# Editing an antibody Fv against a cyclophilin-like protein

The target is a cyclophilin TM1367-like domain-containing protein from Alphaproteobacteria.

Target sequence: MQKKIKIEFLNNFIIVELDNTDTAKEIWDACPIKSVTNTWGKEIYFETGIKVVKEKSAKDIINLGEIAFWVEGSSIAIGFGATPISKVDEIRLVTKANIIGKTKSDLSILEVVNSGEIVIVDRIY

Starting Fv, with heavy (H:) and light (L:) chains each numbered sequentially: VH: EVQLVQSGAEVKKPGESLKISCKGSGYDVIKSSIGWVRQMPGKGLEWMGMIYFSFSETYYSEKFKVQVTISADKSISTAYLQWSSLKASDTAMYYCARMILGKGQTFDYWGQGTLVTVSS VL: DIVMTQTPLSLSVTPGQPASISCRSSQSLLDRYGPTKLHWYLQKPGQSPQLLIYEVSNRASGVPDRFSGSGSGTDFTLKISRVEAEDVGVYYCMQLRNGRATFGQGTKVEIK

A model of the two together, with the target as the first chain:
Amino acid sequence: MQKKIKIEFLNNFIIVELDNTDTAKEIWDACPIKSVTNTWGKEIYFETGIKVVKEKSAKDIINLGEIAFWVEGSSIAIGFGATPISKVDEIRLVTKANIIGKTKSDLSILEVVNSGEIVIVDRIY
Amino acid sequence: EVQLVQSGAEVKKPGESLKISCKGSGYDVIKSSIGWVRQMPGKGLEWMGMIYFSFSETYYSEKFKVQVTISADKSISTAYLQWSSLKASDTAMYYCARMILGKGQTFDYWGQGTLVTVSS
Amino acid sequence: DIVMTQTPLSLSVTPGQPASISCRSSQSLLDRYGPTKLHWYLQKPGQSPQLLIYEVSNRASGVPDRFSGSGSGTDFTLKISRVEAEDVGVYYCMQLRNGRATFGQGTKVEIK
Repeated sequence: MQKKIKIEFLNNFIIVELDNTDTAKEIWDACPIKSVTNTWGKEIYFETGIKVVKEKSAKDIINLGEIAFWVEGSSIAIGFGATPISKVDEIRLVTKANIIGKTKSDLSILEVVNSGEIVIVDRIY
Repeated sequence: EVQLVQSGAEVKKPGESLKISCKGSGYDVIKSSIGWVRQMPGKGLEWMGMIYFSFSETYYSEKFKVQVTISADKSISTAYLQWSSLKASDTAMYYCARMILGKGQTFDYWGQGTLVTVSS
Repeated sequence: DIVMTQTPLSLSVTPGQPASISCRSSQSLLDRYGPTKLHWYLQKPGQSPQLLIYEVSNRASGVPDRFSGSGSGTDFTLKISRVEAEDVGVYYCMQLRNGRATFGQGTKVEIK
């Protein structure tokens, strides 16, 4: 059965299909997660308290729709466009991050998410 | 014009309940939070907790989380700080302060304060 | 909770002289991506606190340029290049992280 989570912001949400990675499993088990958003260019990230190790598949340039986990900051990271260190049209994270899943949700809705918002992550059954 | 207007001063006895208010106006209250700050006579500022109007999510200082209840009524743009049973040690000035989303996560506007006096 | 420690707790300054206030956090406040959420407030006698400096070094609207903030990690400083009579009051640092804030103890600044 495909595990899904909802990441909900003030007026919008996205649905994430979780991978089978150790990090994705830790996120599933930690739900519900309540946190406060931070922004960095076209990236939203927030702390979860989850401690994991960096996975072999970790990468710092991601495809639109991939949802990352920033190990060093214990944070879910959602890149939806250029960040301050991006070259051309890439989505570049500050460091290699574990990929936890993907979303087909329209990420343009994240343009209006502000730093300091409440974000809630919970399981969808 | 941004305003935070707090309810008036209170004189209470130990054991009584109390609910004080902070009403925000002149800004998008839904995109904000209200923090409550205690200042005991002659002492410094203590953050007690905060309520985000979105999801009505509250955060409490560990010191205060069992001593007070923070709540809000979105329909009237008002946050509340409430005690079920006051103690003489609750005598203090209580400030509310707002944090607006996207503005550096700071308390950029403060209420005038509500003096609470609890004496036996 | 993150503990914020200010030094000194009291400061008596001759008008026109500089003042410097230190604030230390019990944990690093570094955010690898974004600005550090370390702020300074002034409470003048008989008044509500007011925002002075936000995100370490940015002056709030209407704050004179004699006020400056600096620092990183666990160590932060507020400087007043030339103290004036209107600068009297209690200065507080505050950190905010993941919806939770803590204030330093405050530094009372007086004119000699």

Every structure and every effect on binding described here is a computer prediction rather than a measurement.

## L:R97P

We begin with L:R97P in CDR-L3, and it comes out behind in the prediction. A long, positive side chain gives way to a rigid ring, but neither design is placed reliably on the target, so contacts cannot tell us why. The starting Fv remains the parent sequence, the best so far, on which the next design is built.

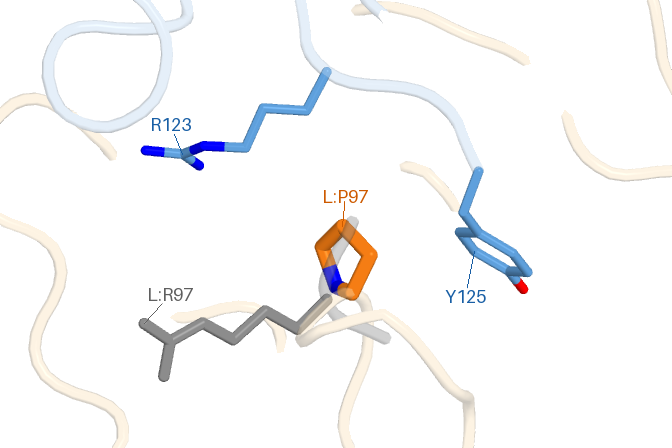
L:R97P, with the old binder laid onto the new pose, shows the old side chain in gray, the new in orange, and target Arg123 and Tyr125 in blue. Each close-up shows one of several predicted models, with close polar atoms joined by dashes; some don't hold up in repeat predictions, and the text doesn't count them.

## L:Y33F

L:Y33F, in CDR-L1, is disfavored by the calculation. It removes a hydroxyl and keeps the aromatic ring. The Fv's position stays uncertain, leaving no contacts to interpret, and we drop the edit.

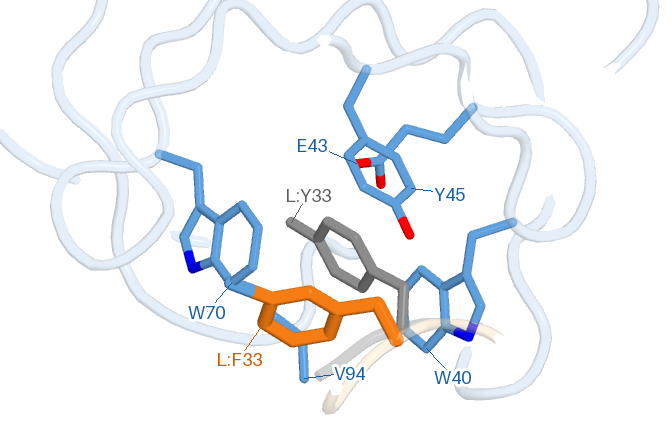
L:Y33F is shown with target Trp40, Glu43, Tyr45, Trp70 and Val94.

## H:Q105D and L:R32Y

With H:Q105D in CDR-H3 and L:R32Y in CDR-L1, predicted binding is weaker. Both edits make the Fv more negative, but without a dependable complex we cannot tie that to the result. Neither is kept.

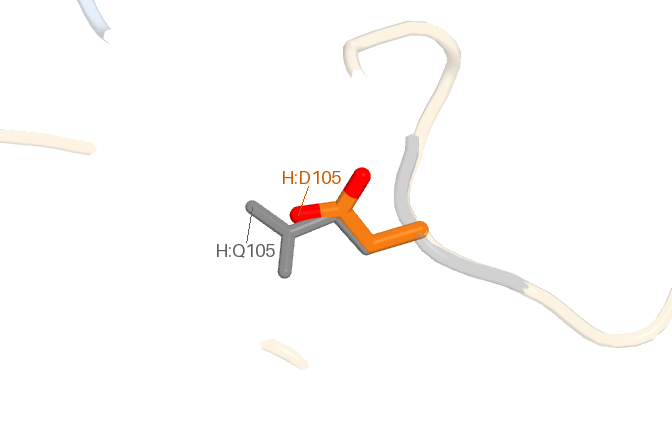
H:Q105D is shown with the old binder laid onto the new pose and no target residue near enough to draw.

## H:F55Y and L:G34S

Pairing H:F55Y in CDR-H2 with L:G34S in CDR-L1 is predicted to impair binding. Each adds a hydroxyl, and again there is no trustworthy interface to explain the outcome. The parent sequence stands.

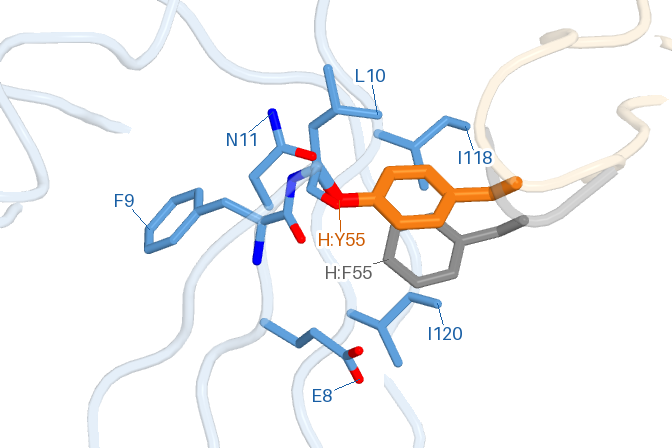
H:F55Y is shown with target Glu8, Phe9, Leu10, Asn11, Ile118 and Ile120.

## L:Y33V

Now take L:Y33V: the modelled interface improves greatly. The Fv settles into a definite position, with L:Val33 against target Trp40, Tyr45 and Val94. A compact, nonpolar side chain plausibly fits this largely aromatic patch where the bulkier tyrosine and phenylalanine do not. This design becomes the parent sequence.

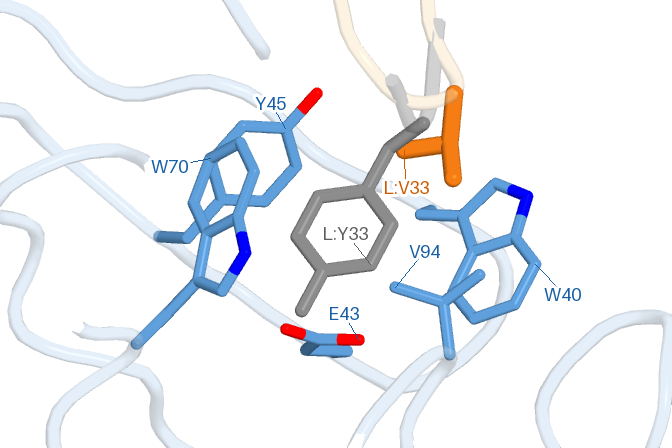
L:Y33V is shown with target Trp40, Glu43, Tyr45, Trp70 and Val94.

## L:R32Y and L:K37R

Two CDR-L1 edits, L:R32Y and L:K37R, leave predicted binding about the same. L:Arg32 forms a salt bridge with target Glu43 and rests against Trp70 and Val94, whereas tyrosine keeps only Trp70. L:Lys37 hydrogen-bonds to target Asn38, and arginine reaches Ser115 as well. The gain may offset the loss. We carry neither edit forward.

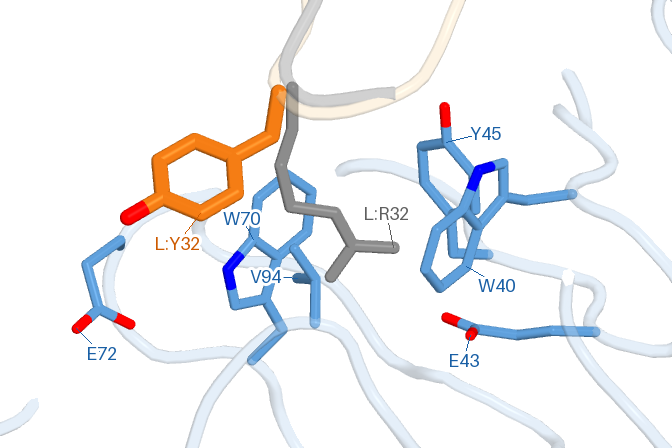
L:R32Y is shown with target Trp40, Glu43, Tyr45, Trp70, Glu72 and Val94.

## H:L101Q and L:V33P

The design with H:L101Q and L:V33P comes out ahead in the prediction. In CDR-H3, H:Leu101 lies against a polar stretch of the target: Asn114, Gly116 and Glu117. Glutamine gives up Gly116 but adds a hydrogen bond to Asn114. L:Pro33 keeps valine's three partners, adds target Trp70, and hydrogen-bonds through its backbone to Tyr45.

The surroundings adjust too. H:Gly102 gains a backbone-to-backbone hydrogen bond with target Ser115, and H:Tyr59 moves from target Ile118 to Val36. Target Tyr45 gains contact with L:Arg32 and loses its hydrogen bond to L:Asp31. Both edits look chemically suitable, but we cannot divide the credit. Both enter the parent sequence.

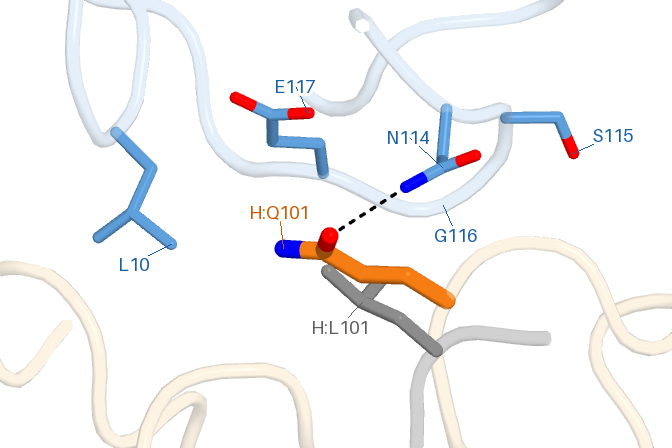
H:L101Q is shown with target Leu10, Asn114, Ser115, Gly116 and Glu117.

## H:G102H and L:G99I

With H:G102H and L:G99I, the modelled interface deteriorates sharply. In the parent sequence, H:Gly102 bonds to the backbone of target Ser115, while L:Gly99 in CDR-L3 just grazes Val36. After the edits, the Fv has no reliable placement. Glycine needs little room and allows unusual backbone angles, so either replacement could disturb its loop. Both glycines stay.

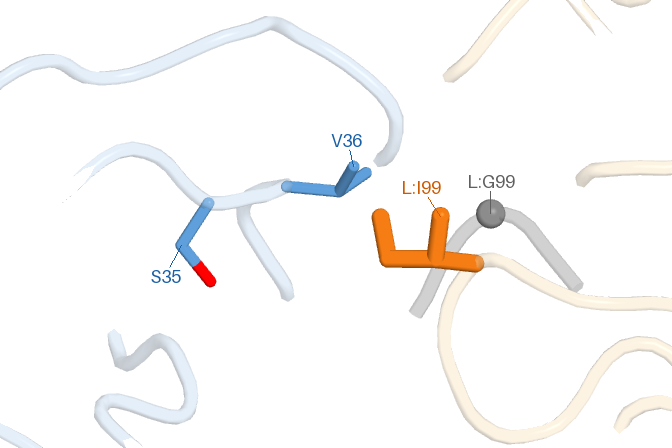
L:G99I is shown with target Ser35 and Val36, the variant laid onto the earlier design's pose.

## L:G99D

L:G99D is strongly disfavored by the calculation. Although glycine hardly meets target Val36, this one edit makes the whole docking uncertain. The position may have no room for a side chain, or the loop may need glycine's flexibility. We keep the parent sequence.

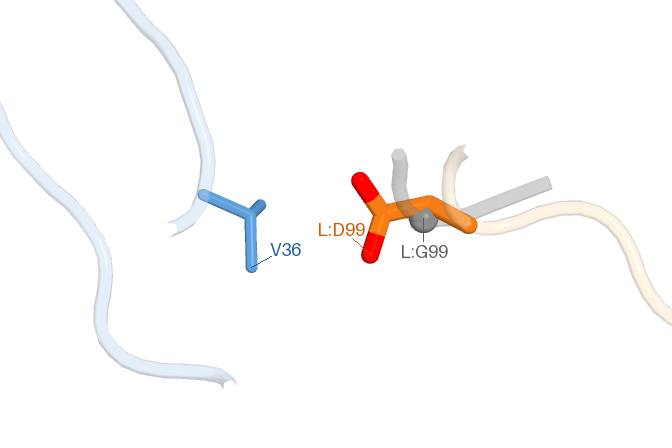
L:G99D is shown with target Val36.

## H:F55Y and L:P33I

Combine H:F55Y with L:P33I, and predicted binding is far weaker. H:Phe55 normally nestles among target Glu8, Phe9, Ile118 and Ile120, and L:Pro33 occupies the aromatic patch. The edited Fv finds no convincing position. An added hydroxyl could be unwelcome at the first site, or a larger side chain at the second, but this design cannot separate the two. Both edits are discarded.

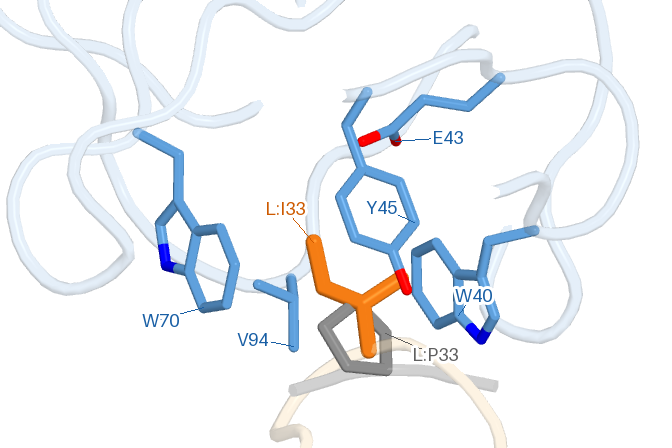
L:P33I is shown with target Trp40, Glu43, Tyr45, Trp70 and Val94.

## H:F55V and H:E57V

The CDR-H2 pair H:F55V and H:E57V comes out behind in the prediction. H:Val55 still touches target Ile118 and Ile120 but no longer reaches Glu8 or Phe9. H:Val57 keeps glutamate's contacts with target Lys34 and Ile118, without the salt bridge to Lys34. Elsewhere, H:Gln105 gains contact with target Ser115, and H:Gln101 loses its hydrogen bond to Asn114. From this design alone, either edit could be responsible, and the parent sequence is unchanged.

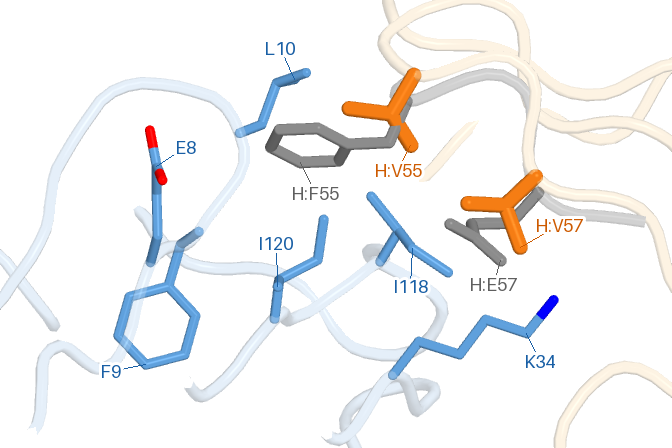
H:F55V and H:E57V are shown with target Glu8, Phe9, Leu10, Lys34, Ile118 and Ile120.

## H:E57V

On its own, H:E57V is predicted to improve binding. Valine lets go of target Lys34, salt bridge included, and keeps Ile118, while L:Arg97 gains packing against target Glu47. A nonpolar neighbor for Ile118 may be worth more than the charge pair. The edit joins the parent sequence.

Notice that the previous design differs from this one only by H:F55V. That edit is therefore the liability, probably because valine covers less of the target than the phenyl ring does.

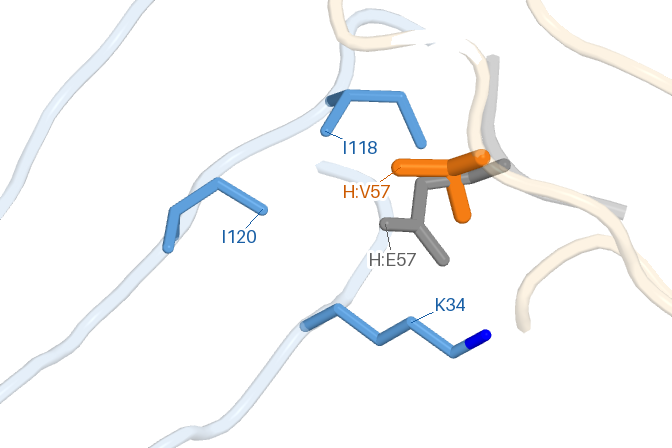
H:E57V is shown with target Lys34, Ile118 and Ile120.

## H:Q105H and L:R32L

The calculation disfavors H:Q105H together with L:R32L. Histidine preserves glutamine's hydrogen bond to target Ser115 and its contact with Gly116, and adds a bond to the Gly116 backbone. L:Arg32, whose salt bridge is now with target Glu47, also leans on Trp70, and leucine retains only Trp70. Losing Glu47 might contribute, but neither edit is tested alone. We keep neither.

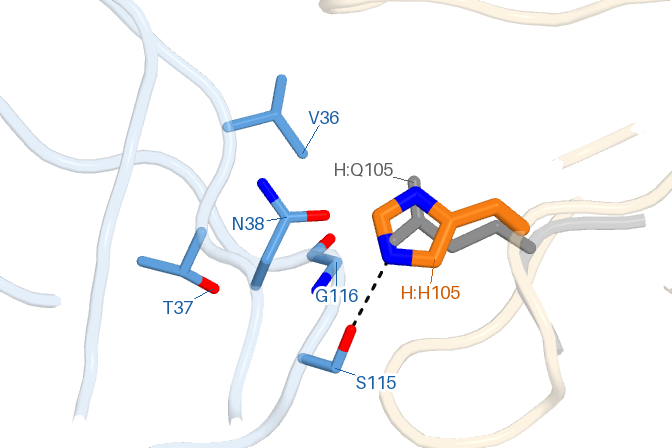
H:Q105H is shown with target Val36, Thr37, Asn38, Ser115 and Gly116.

## L:G34V and L:R97H

L:G34V with L:R97H falls far behind in the prediction. Beforehand, L:Gly34 only brushes target Trp40, and L:Arg97 forms a salt bridge with Glu47. Afterward, no dependable complex emerges. Valine may crowd CDR-L1, and the shorter, mostly neutral histidine is a poor substitute in a salt bridge. Either could matter, and both are dropped.

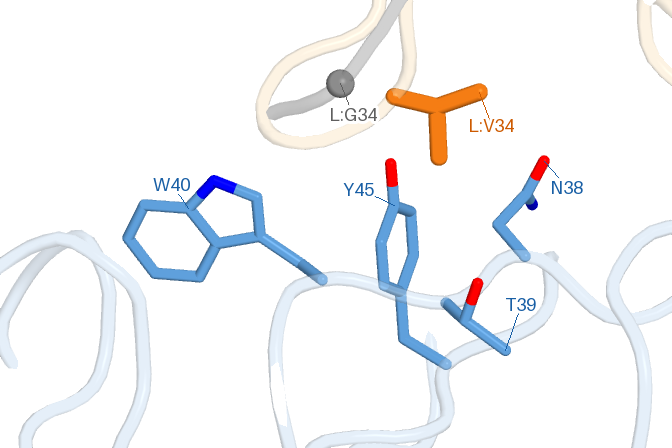
L:G34V is shown with target Asn38, Thr39, Trp40 and Tyr45, the variant laid onto the earlier design's pose.

## L:K37N

L:K37N makes little difference to predicted binding. The shorter asparagine loses the hydrogen bond to target Asn38 and finds no lasting partner. The bonds from H:Gln101 to target Asn114 and from H:Gly102 to Ser115 also go, as does the packing of L:Arg97 against Glu47, while H:Lys31 gains target Leu10. The contacts do not explain why so much loss costs so little. The parent sequence keeps its lysine.

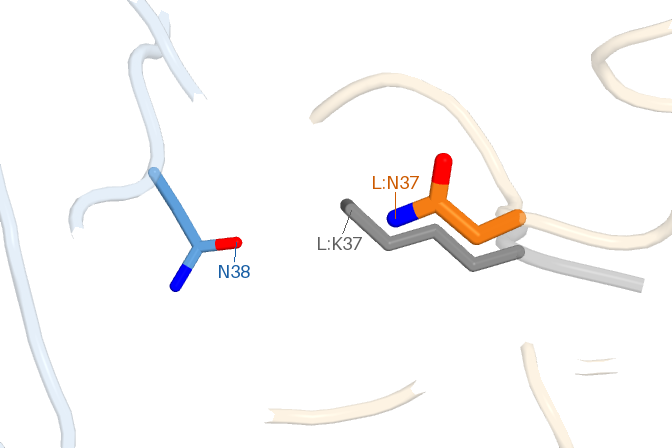
L:K37N is shown with target Asn38.

## L:G99I

As a single edit, L:G99I is predicted to impair binding severely. Isoleucine makes fuller contact with target Val36 than glycine does, but look at the heavy chain. H:Ile30 leaves target Leu10, and H:Gln101 and H:Gln105 lose their hydrogen bonds to Asn114 and Ser115, respectively. Together with the aspartate result, this suggests that a side chain here upsets how the whole Fv sits. Glycine stays.

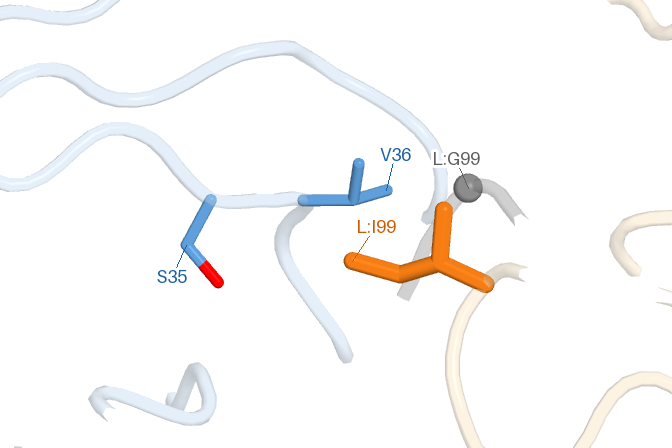
L:G99I is shown with target Ser35 and Val36.

## H:Q101Y and L:R32Y

With H:Q101Y and L:R32Y, the design comes out roughly level in the prediction. H:Tyr101 lies across target Asn114, Gly116 and Glu117, without glutamine's hydrogen bond. L:Tyr32 trades target Glu47 and Trp70 for Val94. The backbone bond to target Tyr45 passes from L:Pro33 to L:Gly34, H:Lys31 meets target Leu10, and H:Gln105 bonds to the backbone of Thr37. These exchanges may balance, and the parent sequence is retained.

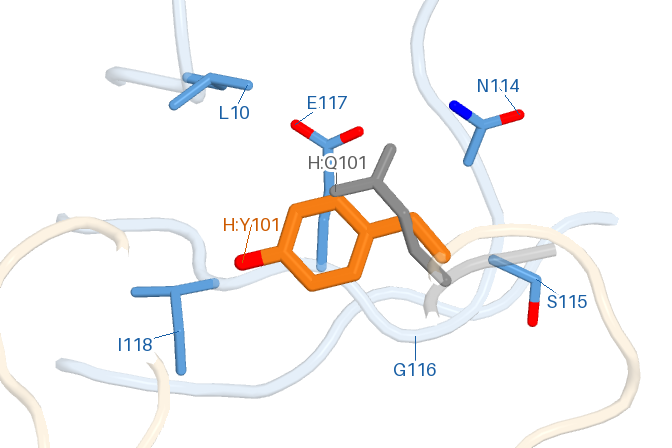
H:Q101Y is shown with target Leu10, Asn114, Ser115, Gly116, Glu117 and Ile118.

## The resulting Fv

The best design overall carries H:E57V, H:L101Q and L:Y33P, the last reached by way of valine. Its interface is modelled with confidence, and its predicted binding is far stronger than that of the starting Fv.

Final sequence: VH: EVQLVQSGAEVKKPGESLKISCKGSGYDVIKSSIGWVRQMPGKGLEWMGMIYFSFSVTYYSEKFKVQVTISADKSISTAYLQWSSLKASDTAMYYCARMIQGKGQTFDYWGQGTLVTVSS VL: DIVMTQTPLSLSVTPGQPASISCRSSQSLLDRPGPTKLHWYLQKPGQSPQLLIYEVSNRASGVPDRFSGSGSGTDFTLKISRVEAEDVGVYYCMQLRNGRATFGQGTKVEIK

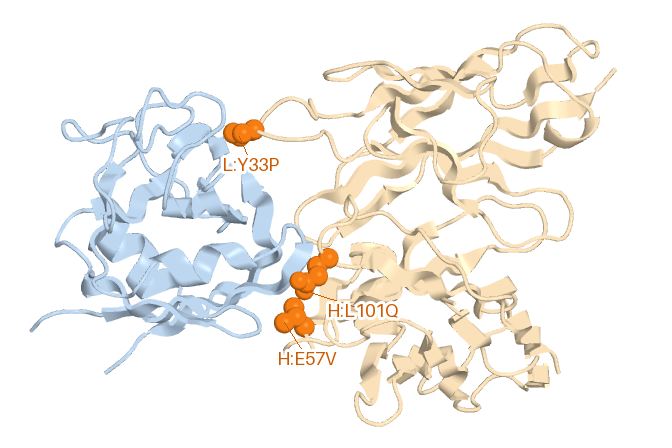
The whole final complex shows the target in pale blue, the binder in pale orange, and the side chains that differ from the start as orange spheres.

## What this target wants from a binder

The predictions favor two largely nonpolar anchors. One is a compact residue at L:33, valine or the proline of the best design, against the target patch of Trp40, Tyr45, Trp70 and Val94. The other is the ring of H:Phe55 against target Glu8, Phe9, Ile118 and Ile120. Nearby, valine is preferred to glutamate at H:57, while H:Tyr52 and H:Tyr59 cover target Val36 and H:Ile30 meets Leu10.

Polar contacts complete the modelled interface. H:Gln101, H:Gly102 and H:Gln105 hydrogen-bond to target Asn114 or Ser115, L:Asn98 bonds to Ser35 and the Val36 backbone, and L:Arg32 and L:Arg97 pair with Glu47. There is some latitude here: asparagine at L:37 is tolerated, as are tyrosines at H:101 and L:32 together.

The predictions argue against aromatic rings at L:33, shrinking H:Phe55 to valine, and especially replacing L:Gly99, however slight its contact looks. Replacing H:Gly102, L:Gly34 or L:Arg97 also deserves caution, although the large predicted losses there come from paired edits.